The target is an L,D-TPase catalytic domain-containing protein from Paenibacillaceae.

Target sequence: MKTYTVAVGNPSTPTPVGEYKVVYKGKNWGPSFGPRWLGLNVPWGTYGIHGTNKPYSIGQHQSHGCIRMHNNDVIELFEMIPLGTKVTIYGHVLGDQYQDPRDLAEGNVGGDVQLIQSRLKSAGYFKGISNGKFRSDTTEAVKQFQRDHHLVQNGVVSIKVYEELGLME

Starting minibinder: QRRRRPRYRIRLEPPPDSGPDVEIFMYGGPGHAGYISPDSTIEELEDYAEFVRELLRNPEPMPPEYRRLLEERLRELEEELRRRRQ

Folding the sequences together gives this model.
């Protein structure tokens, strides 16, 4: 077992909670990424584990939805981790357990969208792929669910929709 | 103790006999989600597009399915940037 620690980042950024695989390993020479990239198969975003050309910036603002490591750590990780490695990201898919989840509407993306799509599919309302991209087919599924549950039929997943989907108390 | 708890834990589990299990602890979310949303700014979308272009320019071999995914993402970004600039 090998363990690494990443400094505190932005708590409001959605994280791709779930099970994925390493599907690409690259030696990236771009100015932003440092020496290595481990790409994940997150269906709704571009996610990977990478280094940085500015190591003192770990835990500060970054422009990418990626897991930043010190360069020496990501080089070591890269050598240990083959393609096809199972990657499990643990956390609260609906965000902080002490705060209500965000409202979801057309245009939103994330693991939370993927979760509500899967629940709507299980309930017979969503027919598409649960890919974490809230498009018009997800909007229509939400509206039909809202109609059947006597909720405001606006296509927005708010607290009441989360509750009716069994995702909240 | 007053140690902060990690907000996210990432477990990497290689196939049997191919390497050690690895854990990565994060005390906050990633700095940017790497996606297109109504809340994204033009600057954020431009940064994301350049990030994807840098990945596509890497000379290392890339699995065709992953290359297609990146190319599709770049097309989506460029279309969205075009739409917002009108």

Every structure and outcome here is a computational prediction, judged at the binding interface rather than measured.

## Y27H, D47S and P61R

The binder's Y27 rests on the target's T5, while D47 grazes the target's S63 and H64, and P61 its Y24. Are these swaps a predicted improvement over the starting design, our first parent? No, they are a big step backward. No reliable complex emerges, and the thin original contacts don't explain why.

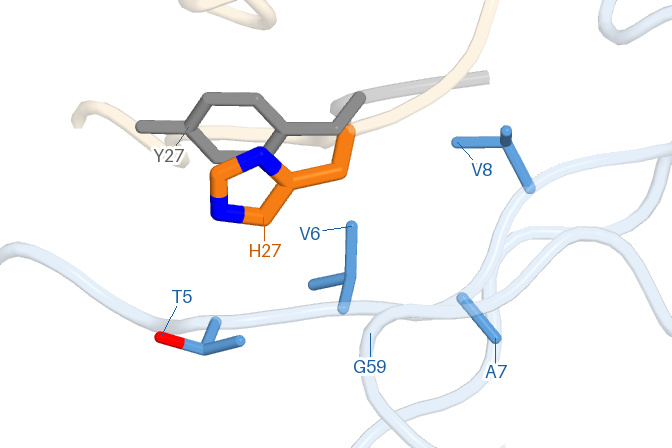
Y27H near the target's T5 and V6, with the old side chain gray, the new one orange and target residues blue. Dashes in these pictures mark polar contacts in a single prediction; the description keeps to bonds found in a majority of the models.

## R9W, P14S and E76Y

The binder's R9 pairs backbones with the target's Y90, P14 sits against its P82 and T85, and E76 forms salt bridges with its K133 and R135. Is this candidate bad news for predicted binding? Yes, very bad. Its placement becomes uncertain, perhaps because charge pairing and proline packing go together.

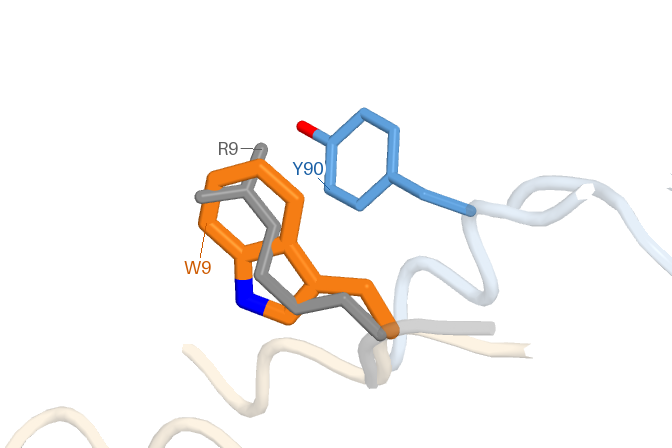
R9W beside the target's Y90.

## M26V, Y27V and N58Y

The binder's M26 touches the target's I67, Y27 touches its T5, and N58 hydrogen-bonds to its K27 backbone. What is the predicted verdict? Strongly unfavourable, with no trustworthy docking. The valines may be too short, or the tyrosine too bulky.

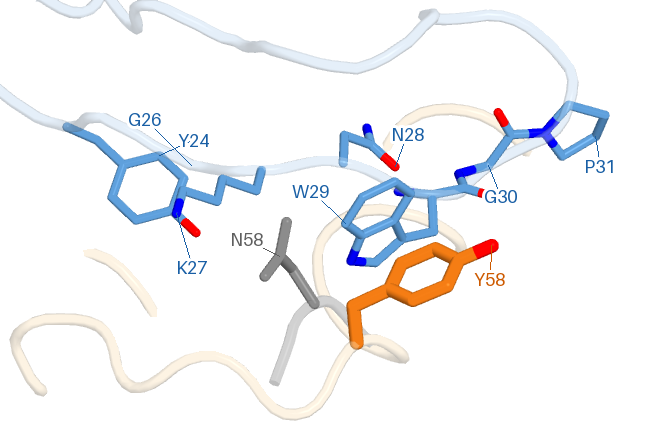
N58Y, laid onto the parent's pose, near the target's K27 and W29.

## R7D and E23D

The binder's R7 hydrogen-bonds to the target's P11 backbone, while E23 lies against its M1 and pairs backbones with its K2 and Y4. Would this candidate be preferred? No, the parent is predicted to bind far better. The candidate finds no convincing position, possibly because aspartate is poorly suited to the strands both residues occupy.

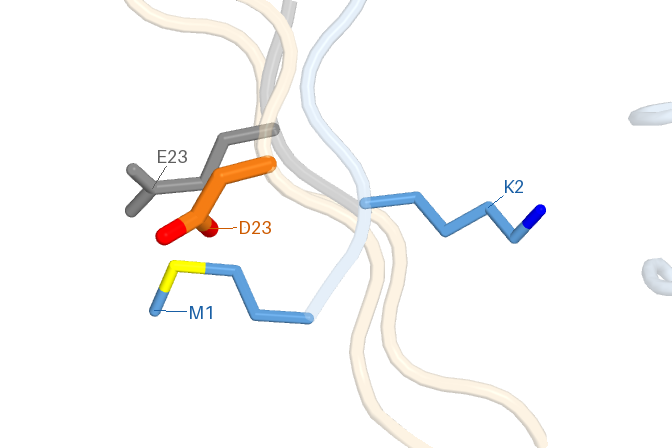
E23D beside the target's M1 and K2.

## V22P

In the binder's second strand, V22 nestles against the target's K2, Y4 and L77. How does proline affect predicted binding? Very negatively, leaving no dependable complex. Proline lacks a backbone NH and probably distorts the strand where it pairs with the target.

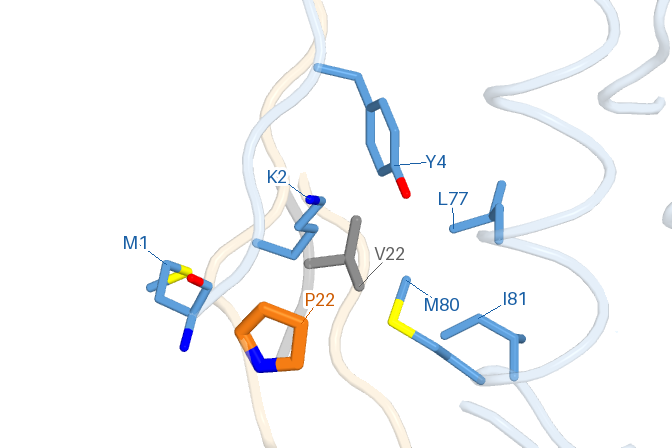
V22P, laid onto the parent's pose, near the target's K2, Y4 and L77.

## P30F, D39E and E54N

The binder's loop residue P30 touches the target's T13 and G65, D39 has no steady partner, and E54 leans on the target's F33. Should this candidate bind worse? No, it is predicted to bind better and becomes the parent.

F30 reaches the target's P16, Y47, C66, I67 and I89, while E39 only brushes its N108, and N54 its W29. Filling that largely hydrophobic pocket is the likeliest benefit, though no swap is isolated.

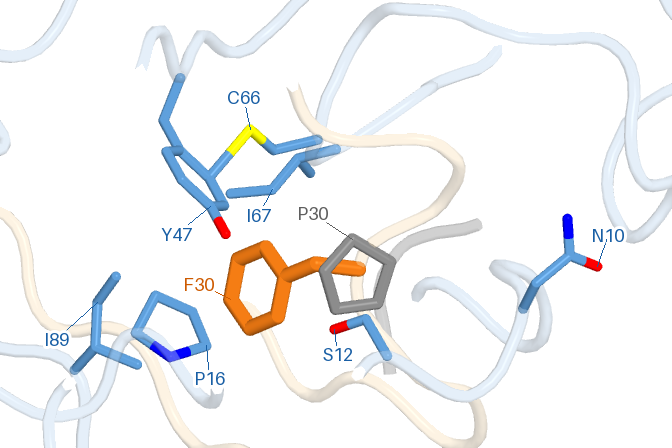
P30F among the target's P16, Y47, C66, I67 and I89.

## E13G, F30Y and L55S

The binder's E13 pairs backbones with the target's K86, F30 occupies the pocket, and L55 rests on the target's W29 and W37. Is this a predicted improvement? No, it is a large setback, with no credible docking. Glycine may loosen the strand, tyrosine may bury a hydroxyl, and serine offers the tryptophans little.

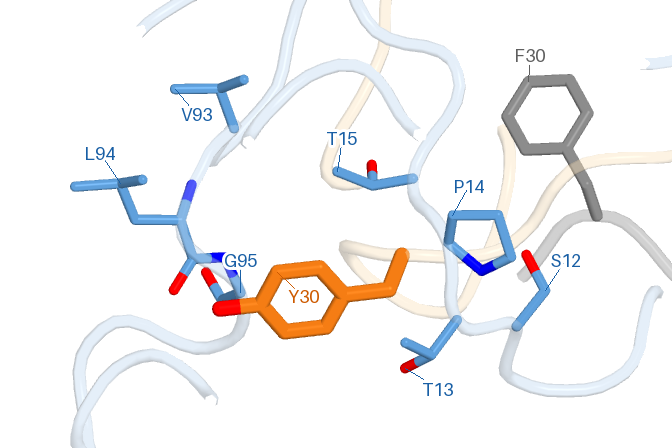
F30Y, laid onto the parent's pose, near the target's T13, P14 and T15.

## P63L

The binder's P63 lies in a loop against the target's Y24. Is leucine bad news here? No, it's good news for predicted binding, and the swap is kept.

L63 forms a backbone hydrogen bond with the target's V23 and touches its V23 and L83. The likely gain is the backbone NH that proline lacks, perhaps helped by hydrophobic contact.

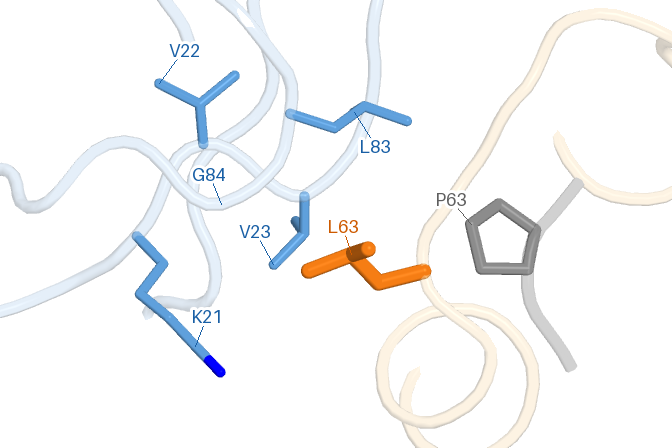
P63L near the target's V23 and L83, with the old binder laid onto the new pose.

## R11H, I24L and F30L

The binder's R11 pairs backbones with the target's T88, I24 touches its Y4 and I49, and F30 now meets its P16, L40, Y47, G48 and I89. What's the verdict? Neutral: predicted binding is flat, so the parent stays.

H11 and L24 preserve their contacts, while L30 retains the target's P16 and Y47. A smaller hydrophobic residue apparently suffices here.

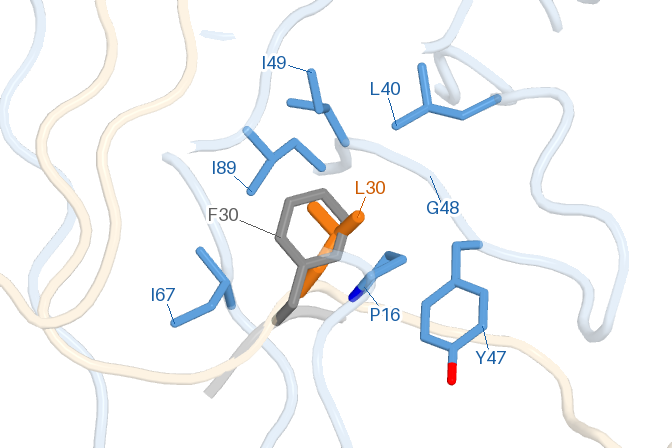
F30L near the target's P16, L40, Y47 and I89.

## H32S and L63E

The binder's H32 lies against the target's Y47, and L63 against its V23 and L83. Would this candidate be preferred? No, neither it nor the parent is predicted to bind better.

S32 keeps its contact and adds a backbone bond to the target's G65. E63 loses the target's L83 but stays bonded to its V23, suggesting that the backbone matters most at 63.

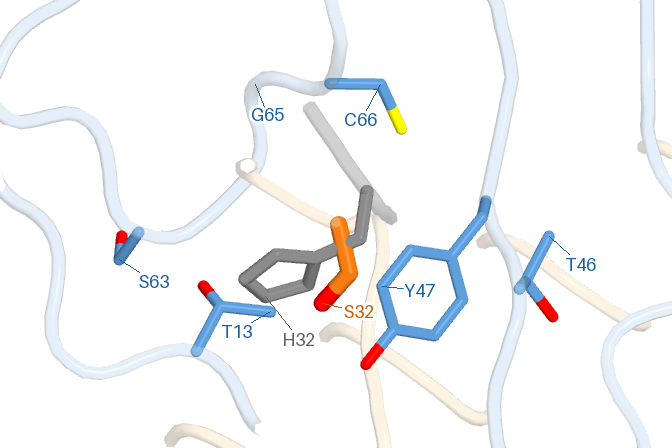
H32S near the target's Y47 and G65.

## R11H

The binder's R11 holds the target's T88 through its backbone. How is predicted binding affected by histidine alone? It isn't, really. H11 makes the same bond, so the side chain seems secondary.

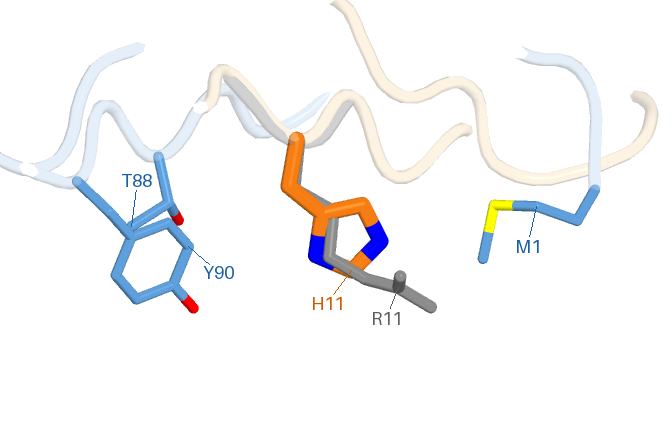
R11H beside the target's T88 and Y90.

## E23H, G34T and Y35V

The binder's E23 pairs backbones with the target's K2 and Y4, as G34 does with its T46. The binder's Y35 touches the target's P14, W44 and V109. Should this candidate bind worse? Yes, far worse in the prediction, with no settled arrangement. Losing the broad ring could hurt, as could adjacent branched side chains in the loop.

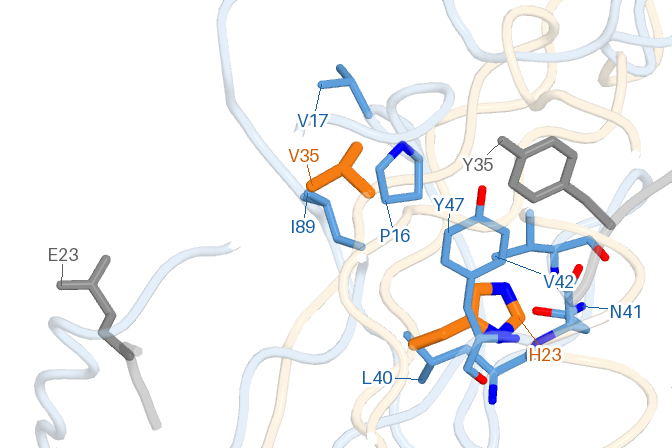
Y35V and E23H, laid onto the parent's pose, with target residues including P16, L40 and Y47.

## Y8F, F30S and L70M

The binder's Y8 hydrogen-bonds to the target's T15 and touches its P16, V17 and I89. The binder's F30 fills the pocket, and L70 skims the target's T46. Is this a predicted improvement? No, it is far worse.

F8 stays against the target's T15 and V17 without the hydrogen bond, and M70 remains peripheral. S30 bonds to the target's T15 but abandons the pocket, plausibly the main cost, though not separately tested.

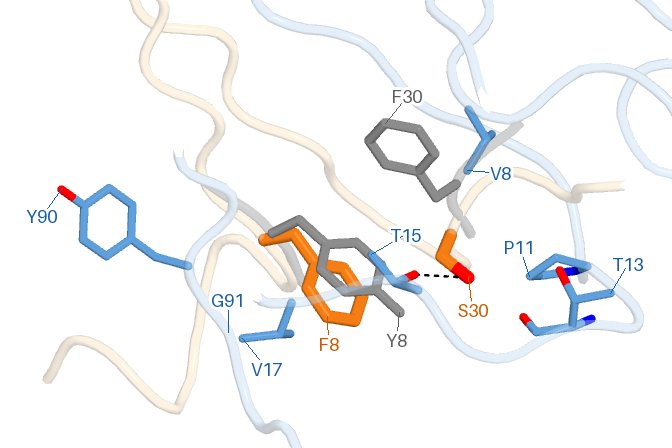
F30S and Y8F near the target's T13, T15 and V17.

## Y27H

The binder's Y27 now touches the target's T5 and A7 and pairs backbones with its V6. Is histidine bad news by itself? It is predicted to be neither good nor bad.

H27 loses the target's T5 but keeps the rest. That points toward D47S or P61R in the first candidate's collapse, although the parent has since changed.

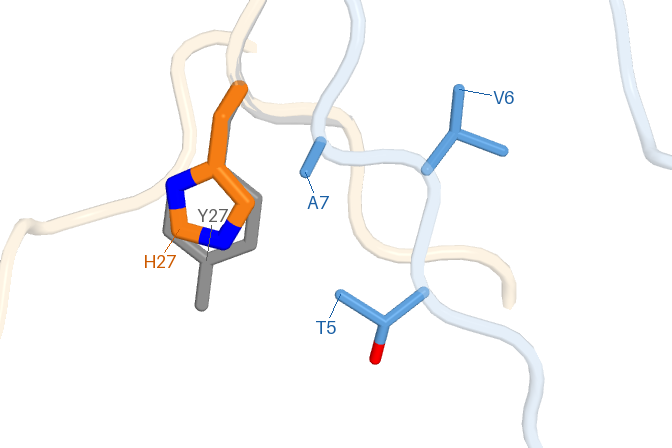
Y27H beside the target's T5, V6 and A7.

## G34Y and R73M

The binder's G34 pairs backbones with the target's T46. The binder's R73 bonds to the target's P43 backbone and touches its W44, but sits near its positively charged K133. What's the verdict? Favourable: predicted binding goes up, and both swaps carry forward.

Y34 keeps the backbone bond. M73 gives up its hydrogen bond but still meets the target's W44. Relief of charge repulsion may explain the gain, though neither swap is tried alone.

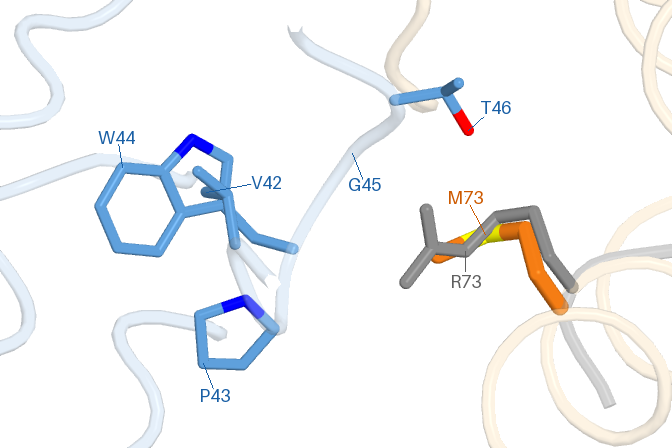
R73M near the target's P43 and W44.

## F25L

The binder's F25 rests on the target's T3 and pairs backbones with its Y4 and V6. Would leucine be preferred? No, predicted binding is about equal. L25 keeps all these contacts, so the ring looks dispensable.

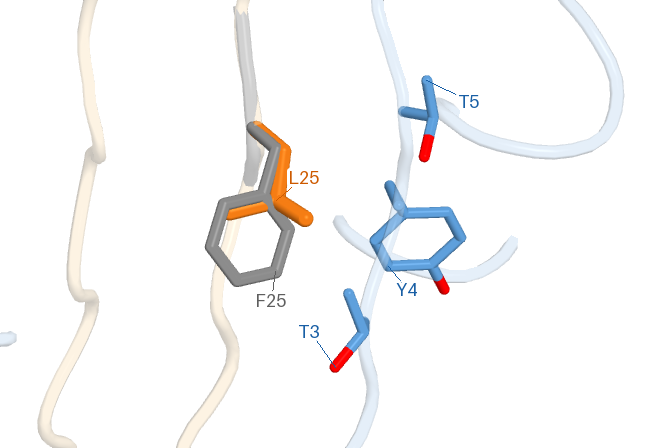
F25L beside the target's T3, Y4 and T5.

## R7Q

The binder's R7 now only grazes the target's P11, Y90, G91 and H92. How does glutamine affect predicted binding? Hardly at all. Q7 is similarly loose, suggesting that this charge contributes little.

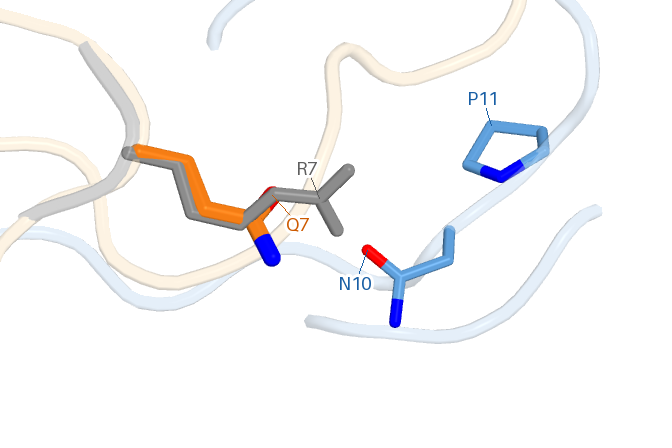
R7Q near the target's N10 and P11.

## What this target wants

The best design carries P30F, D39E, E54N, P63L, G34Y and R73M. It is predicted to bind far better than the start, with a confidently modelled interface.

Final sequence: QRRRRPRYRIRLEPPPDSGPDVEIFMYGGFGHAYYISPESTIEELEDYAEFVRNLLRNPEPMLPEYRRLLEEMLRELEEELRRRRQ

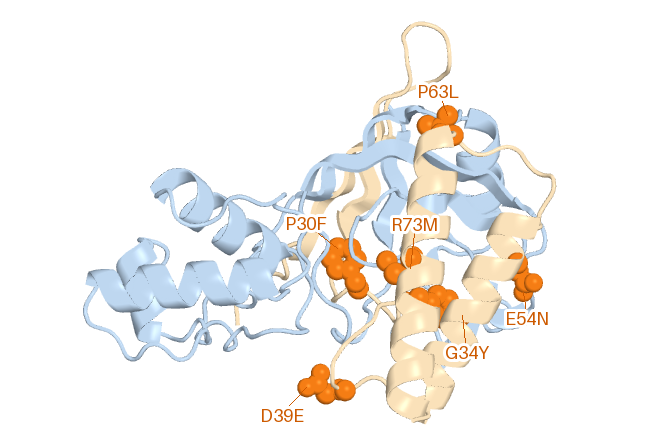
The final complex, with the target pale blue, the binder pale orange and changed side chains as orange spheres.

The predictions favor intact strand pairing: binder residues 9, 11 and 13 along the target's Y90, T88 and K86, and 21, 23 and 25 along its K2, Y4 and V6. Hydrophobic binder residues I10, L12, V22, I24 and M26 pack beside these bonds, while positions 7, 11, 25 and 27 tolerate the swaps tried singly.

They also favor phenylalanine or leucine at binder position 30, facing the target's P16 pocket, and a backbone NH at 63 for the target's V23. An uncharged, hydrophobic residue at binder position 73 appears to suit the target's W44 and nearby K133.

The clearest thing to avoid is proline at binder position 22. On weaker evidence from combined swaps, the predictions also discourage polar groups at 30, glycine or aspartate in the strands, shrinking the binder's Y35 or L55, and removing the salt bridge between its E76 and the target's K133.